Scientist: A phenylalanine sits on a loop of our target, a cystatin domain-containing protein from Parasitiformes, where a helical minibinder meets it.

The target is: MPMCGSTGSVKPVDDECRDVLGRVREGCEEKAGKKFEYFEPIHYKTQLVNGINFFIKVKIADNDYLHVRAHKSFQDEVTLWGIQQSKILEEEVHYFD

The starting binder is: DAEAAAAERLLTPEERETLAEIRRSKEEAVRKAESPARIRRLIRSWERGLVFIEDEVSPNLWIAVRGVTEENIALLRRKLAALEQ

This is the structural model for those sequences.
Amino acid sequence: MPMCGSTGSVKPVDDECRDVLGRVREGCEEKAGKKFEYFEPIHYKTQLVNGINFFIKVKIADNDYLHVRAHKSFQDEVTLWGIQQSKILEEEVHYFD
Amino acid sequence: DAEAAAAERLLTPEERETLAEIRRSKEEAVRKAESPARIRRLIRSWERGLVFIEDEVSPNLWIAVRGVTEENIALLRRKLAALEQ
Repeated sequence: MPMCGSTGSVKPVDDECRDVLGRVREGCEEKAGKKFEYFEPIHYKTQLVNGINFFIKVKIADNDYLHVRAHKSFQDEVTLWGIQQSKILEEEVHYFD
Repeated sequence: DAEAAAAERLLTPEERETLAEIRRSKEEAVRKAESPARIRRLIRSWERGLVFIEDEVSPNLWIAVRGVTEENIALLRRKLAALEQ
């Protein structure tokens, strides 16, 4: 999919972020191979495509974070693209392929 | 919207293609929206999306996407009114 925009500024968690993350939680657990006891969004960035890409930093344990990439279409369909595991809080969330 | 039309003329080919994809997607969403709840979710989501992308794209692309979005939100609002009355 062609990418026209850069990722935007870091955004604090809001209802939109929680909604997207909630819809992909099961997929994240599947990709990580484990159920998460904690699954708390910390902050996120977005990117305009044909829809909106979401890049979300998610806390799953003390000093253990995921970076989650999801796509929300303009028809309100959310799909999980992927996760990056073993992230730390200070590591900037950003575009990943 | 004259501002949106002017901005569209200034888009790069890549930006123009992106706008065309967005227009098609939003027009399809308007056609498929069958319930007040779905319509309200689309409107909220698209309004939030405009805020998100303002610092992500060129000013001309943002203005053009805003135009397409407002046009389709107006259609959704007319559809919502018809469904609720």

Colleague: Both the structures and the outcomes are computed, with designs judged at the predicted interface rather than measured. Swapped positions are the binder's, and the residues they touch are the target's. Each candidate faces the parent, the best design so far.

Scientist: What about E to A at position 28 and I to Q at 53? They rest on target Q75 and L48, respectively.

Colleague: That underperforms badly in silico, with no reliable pose. Putting a polar group against L48 may be costly.

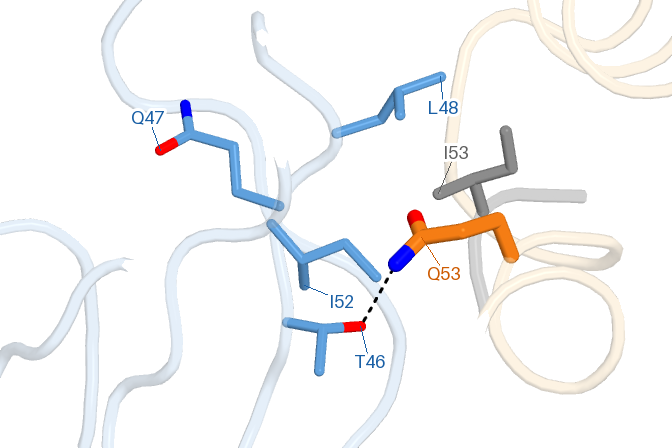
I to Q at 53 near T46, Q47, L48 and I52, with old side chains gray, new ones orange and target residues blue. Dashes in these pictures mark polar contacts in a single prediction; a bond that most other predictions lack is treated as absent in the text.

Scientist: And E to L at position 14, against C4, with I to L at 53?

Colleague: A far poorer predicted binder. Both leucines keep their partners, but binder W46 stops packing on the loop phenylalanine, F74, and other contacts slip. The cause is unclear.

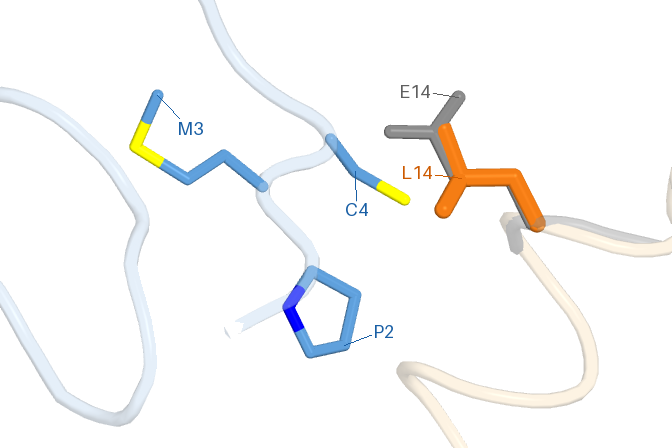
E to L at 14 near P2, M3 and C4, old binder overlaid on the new pose.

Scientist: Take K to M at position 26, on F74, and F to H at 52, on K11, E16, Y44, T46 and F54.

Colleague: This outperforms in silico and becomes the parent. M26 stays on F74, while H52 gives up F54 but hydrogen-bonds to E16. A polar ring may suit that partly charged patch, though either swap could be responsible.

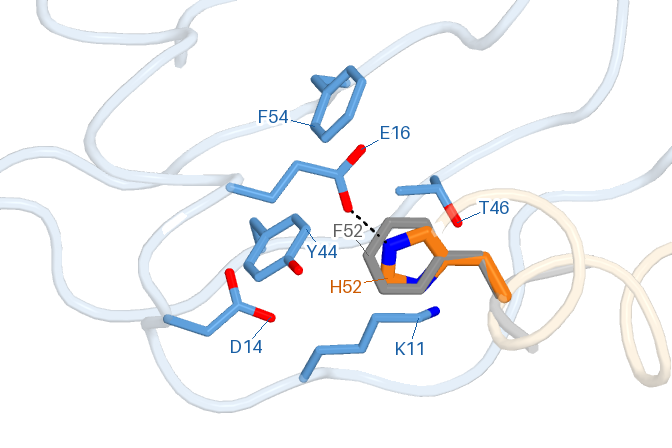
F to H at 52 among K11, E16, Y44, T46 and F54.

Scientist: Suppose E to D at position 21, S to R at 25 and R to Y at 41. E21 and S25 meet N50, S25 also touches F74 and Q75, and R41 salt-bridges D76.

Colleague: Much less likely to bind, by the model. D21 loses contact, while R25 keeps N50 and F74. Y41 hydrogen-bonds to D19, R23 and D76, which may not replace a charge pair.

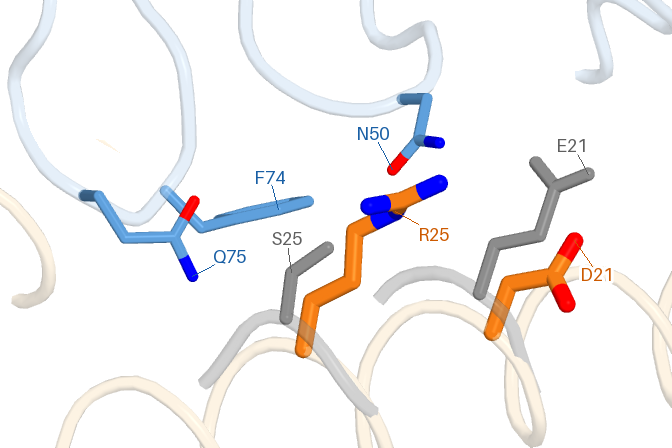
S to R at 25 and E to D at 21 near N50, F74 and Q75.

Scientist: How about E to I at position 14, which touches M3 and C4, and M to L at 26, on F74?

Colleague: It ties in silico, so the parent stays. I14 keeps C4 without the hydrogen bond to M3, and L26 keeps F74. Both positions seem somewhat tolerant.

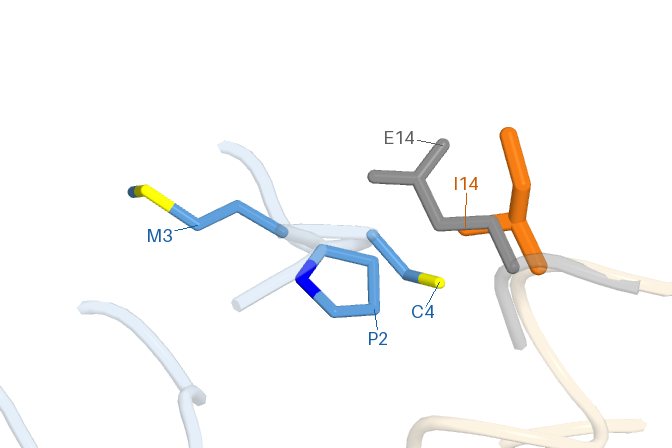
E to I at 14 beside P2, M3 and C4.

Scientist: Consider H to Q at position 52, E to Y at 56 and V to K at 65. H52 bonds to E16, V65 grazes L48, and E56 bonds to S6, T46 and L48 and pairs with K11.

Colleague: A poorer predicted binder. K65 reaches L48 and F74, but Q52 only brushes the target and Y56 has no stable partner. Losing those hydrogen bonds probably hurts.

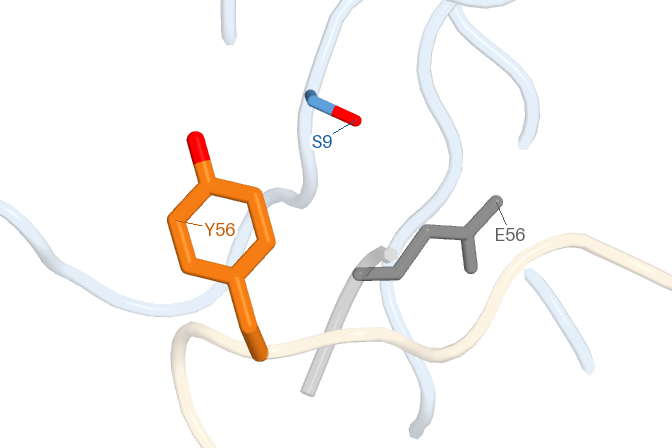
E to Y at 56 near S9, old binder overlaid on the new pose.

Scientist: What of E to I at position 21, on N50, L to Y at 42, on Q75, and E to A at 56, within that network?

Colleague: It underperforms in silico. I21 and Y42 keep their partners, and I21 adds M1. A56 makes only glancing contact, plausibly because a methyl group cannot supply glutamate's hydrogen bonds.

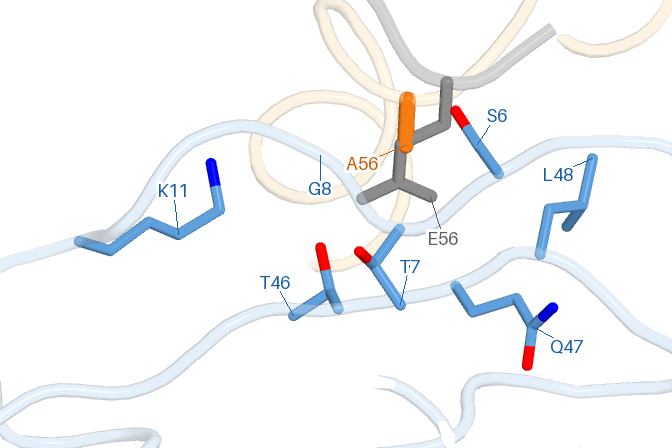
E to A at 56 near S6, K11, T46 and L48.

Scientist: Then I to Q at position 22, on L48 and F74, with R to Y at 41, paired with D76?

Colleague: The model makes binding far less likely. Q22 keeps only F74, and Y41 finds no lasting contact. Weaker nonpolar packing and the missing salt bridge could both contribute.

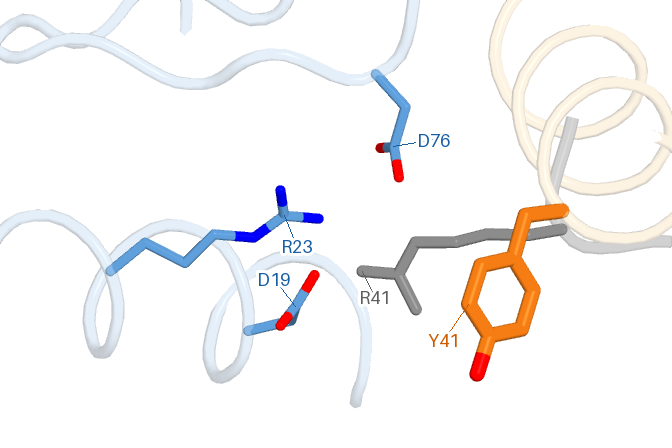
R to Y at 41 near D19, R23 and D76.

Scientist: And I to V at position 22, with D to E at 55, which hydrogen-bonds to S9?

Colleague: A better predicted binder, and both swaps carry forward. V22 keeps only F74. E55 retains S9, packs on G8 and takes over the K11 salt bridge from binder E56. Its extra reach may be what helps.

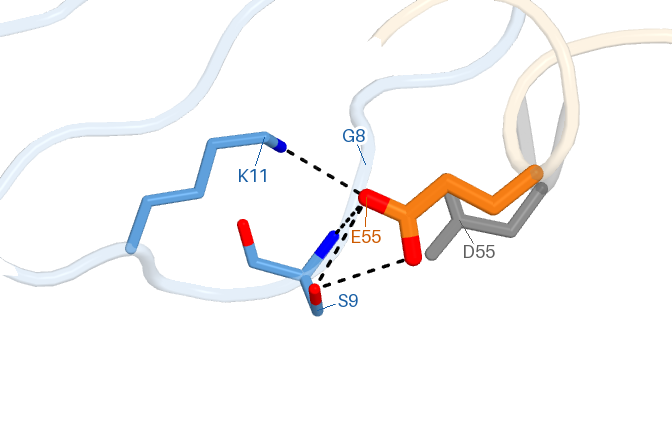
D to E at 55 beside G8, S9 and K11.

Scientist: Take E to Y at position 21, M to F at 26 and R to N at 41. They currently skim N50, lie on F74 and pair with D76, respectively.

Colleague: That underperforms heavily in silico. Y21 and F26 add no partners, N41 scarcely reaches D76, and binder W46 stops packing on F74. Again the lost charge is a suspect.

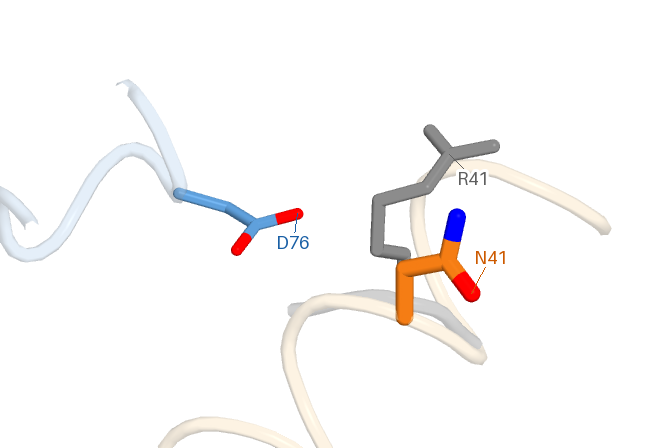
R to N at 41 beside D76.

Scientist: What about L to H at position 42, on Q75, and E to Y at 56, bonded to S6, T46, Q47 and L48?

Colleague: Less likely to bind, by the model. H42 keeps Q75, and Y56 keeps the strand bonds, but those to S6 vanish. The ring may fit poorly beside that loop.

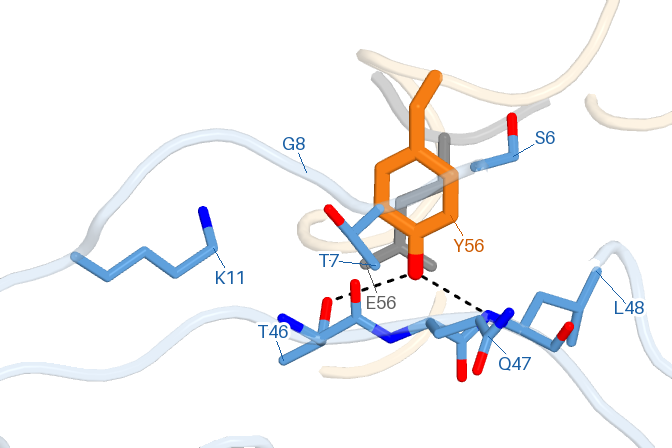
E to Y at 56 near S6, T46, Q47 and L48.

Scientist: Suppose M to V at position 26 and W to V at 46. Both lie on F74, and W46 hydrogen-bonds to its backbone.

Colleague: A much poorer predicted binder. V26 still touches F74, but V46 falls out of contact. Valine lacks tryptophan's reach and ring NH, which probably matters.

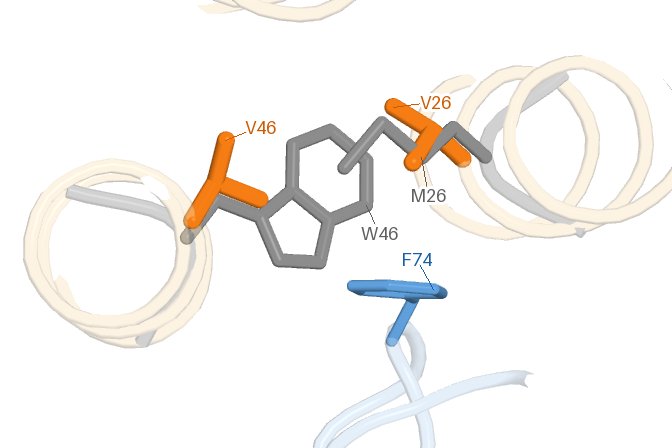
M to V at 26 and W to V at 46 around F74.

Scientist: How about E to M at position 21, M to Y at 26 and G to L at 49? E21 skims N50, M26 lies on F74, and G49 hardly reaches I52.

Colleague: The trio outperforms in silico, giving a new parent. M21 packs on N50 and F74, Y26 on F74, and L49 on I52 and F74. Binder R48 also gains salt bridges to D14 and E16. Enclosing F74 plausibly helps, though no swap is isolated.

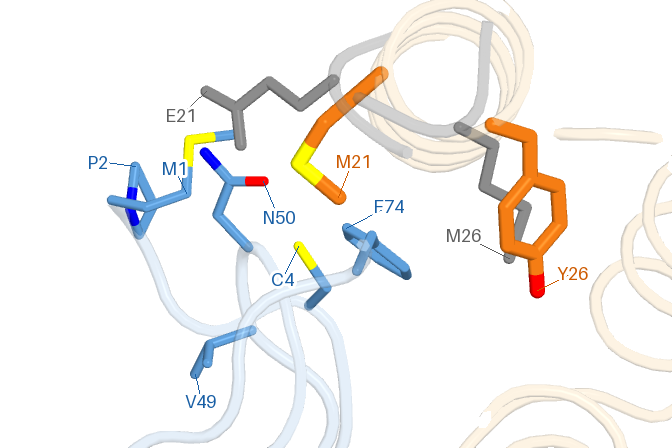
E to M at 21 and M to Y at 26 near N50 and F74.

Scientist: Consider E to D at position 14, now without a stable partner, M to V at 21, on N50 and F74, and R to L at 41, paired with D19 and D76.

Colleague: It underperforms in silico. Binder D14 grazes P2 and C4, V21 touches only M1, and L41 rests on D76 without a charge. Binder R48 loses its salt bridges too, so packing and charge pairing may both suffer.

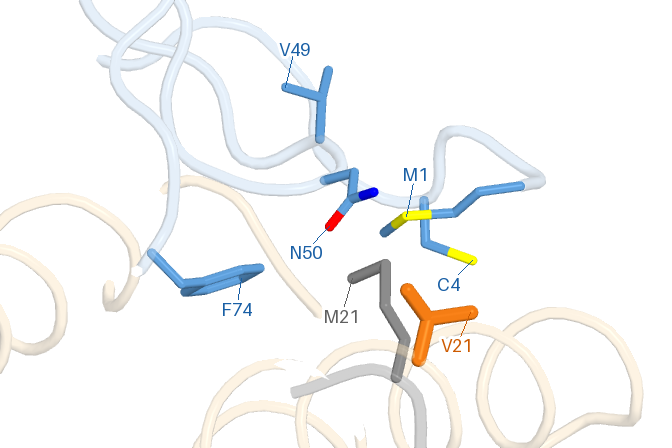
M to V at 21 near M1, N50 and F74.

Scientist: And E to T at position 28, L to M at 49 and E to K at 55? E28 brushes Q75, L49 covers I52 and F74, and E55 holds G8, S9 and K11.

Colleague: Far less likely to bind, by the model. M49 keeps both partners, but T28 and K55 have none that persist. Target K11 may repel the new lysine.

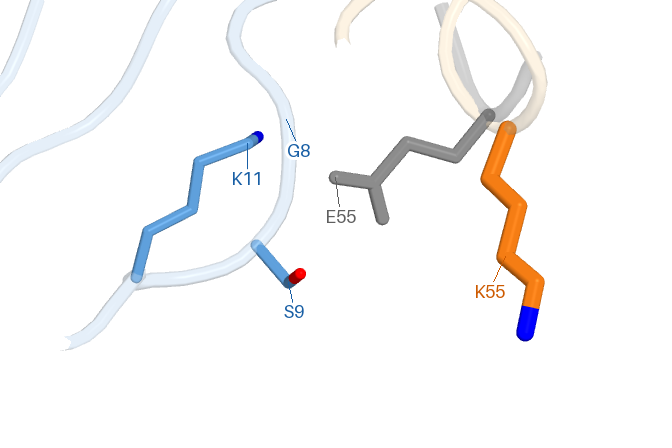
E to K at 55 near G8, S9 and K11.

Scientist: What of W to F at position 46, bonded to F74's backbone, and H to N at 52, on K11, E16, Y44 and T46?

Colleague: In silico, it underperforms by a wide margin. F46 cannot donate that hydrogen bond. N52 still bonds to E16 and adds backbone bonds, but loses the ring's packing, while binder E55 loosens from G8 and S9. Either swap could be costly.

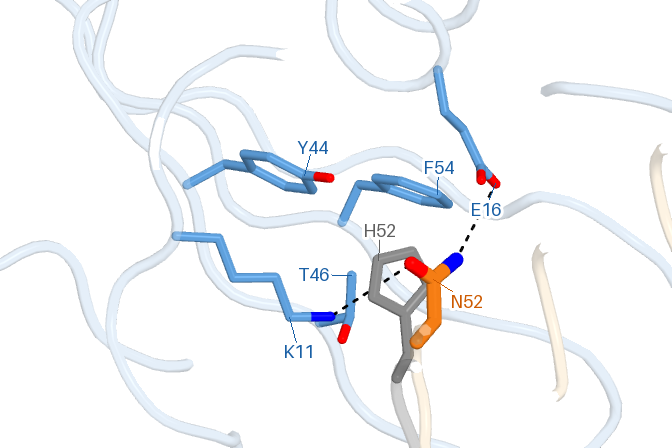
H to N at 52 among K11, E16, Y44 and T46.

Scientist: Take W to Q at position 46, again on F74, and E to L at 56, bonded to S6, T46 and L48.

Colleague: A far poorer predicted binder. Q46 only grazes F74, and L56 packs on T46, Q47 and L48 without hydrogen bonds. Packing alone seems an inadequate substitute.

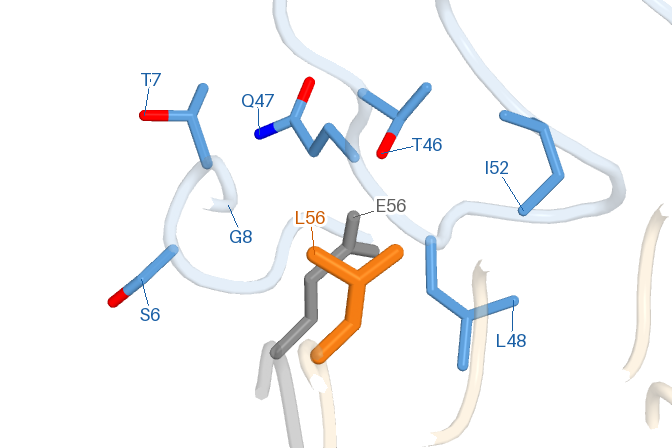
E to L at 56 near S6, T46, Q47 and L48.

Scientist: How about E to L at position 28, brushing Q75, and S to M at 45, skimming K72 and D76?

Colleague: It is about level in silico, so the parent stays. L28 remains marginal, and M45 packs on K72, F74 and D76. Why that brings no gain is unclear.

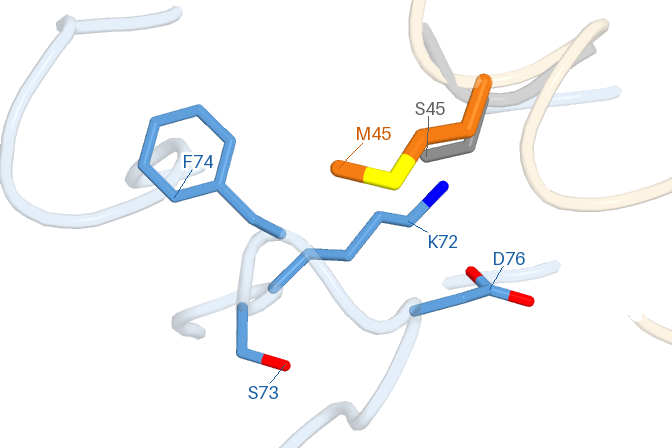
S to M at 45 near K72, F74 and D76.

Scientist: Which design comes out best?

Colleague: The parent carrying M21, V22, Y26, L49, H52 and E55. It is a far better predicted binder than the start, with a confidently modelled interface.

Its sequence is: DAEAAAAERLLTPEERETLAMVRRSYEEAVRKAESPARIRRLIRSWERLLVHIEEEVSPNLWIAVRGVTEENIALLRRKLAALEQ

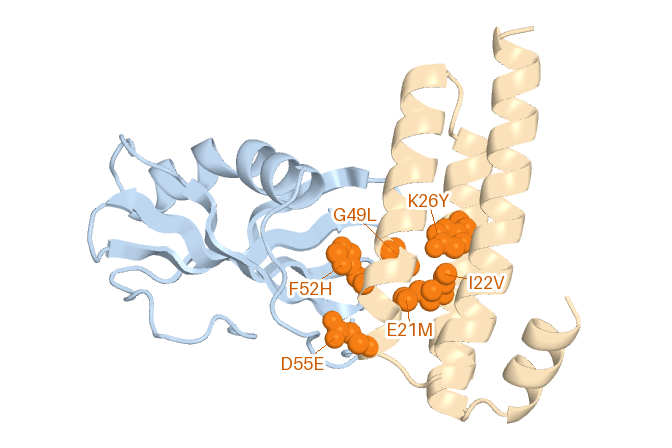
The final complex, target pale blue and binder pale orange, with changed side chains as orange spheres.

Scientist: So what does this target want?

Colleague: The predictions favor surrounding target F74 with nonpolar or aromatic side chains at binder positions 21, 22, 26 and 49, with W46 bonding to its backbone and I53 on target L48. They favor arginines at 41 and 48 facing the target's acids, and histidine at 52 for both packing and a bond to E16. They also favor glutamates at 55, reaching S9 and K11, and at 56, linking the S6 loop to the T46 strand.

Most swaps come in groups, so individual credit is uncertain. Still, the predictions argue against removing the charge at 41, reversing it at 55, putting glutamine at 22 or 53, or replacing W46 or E56.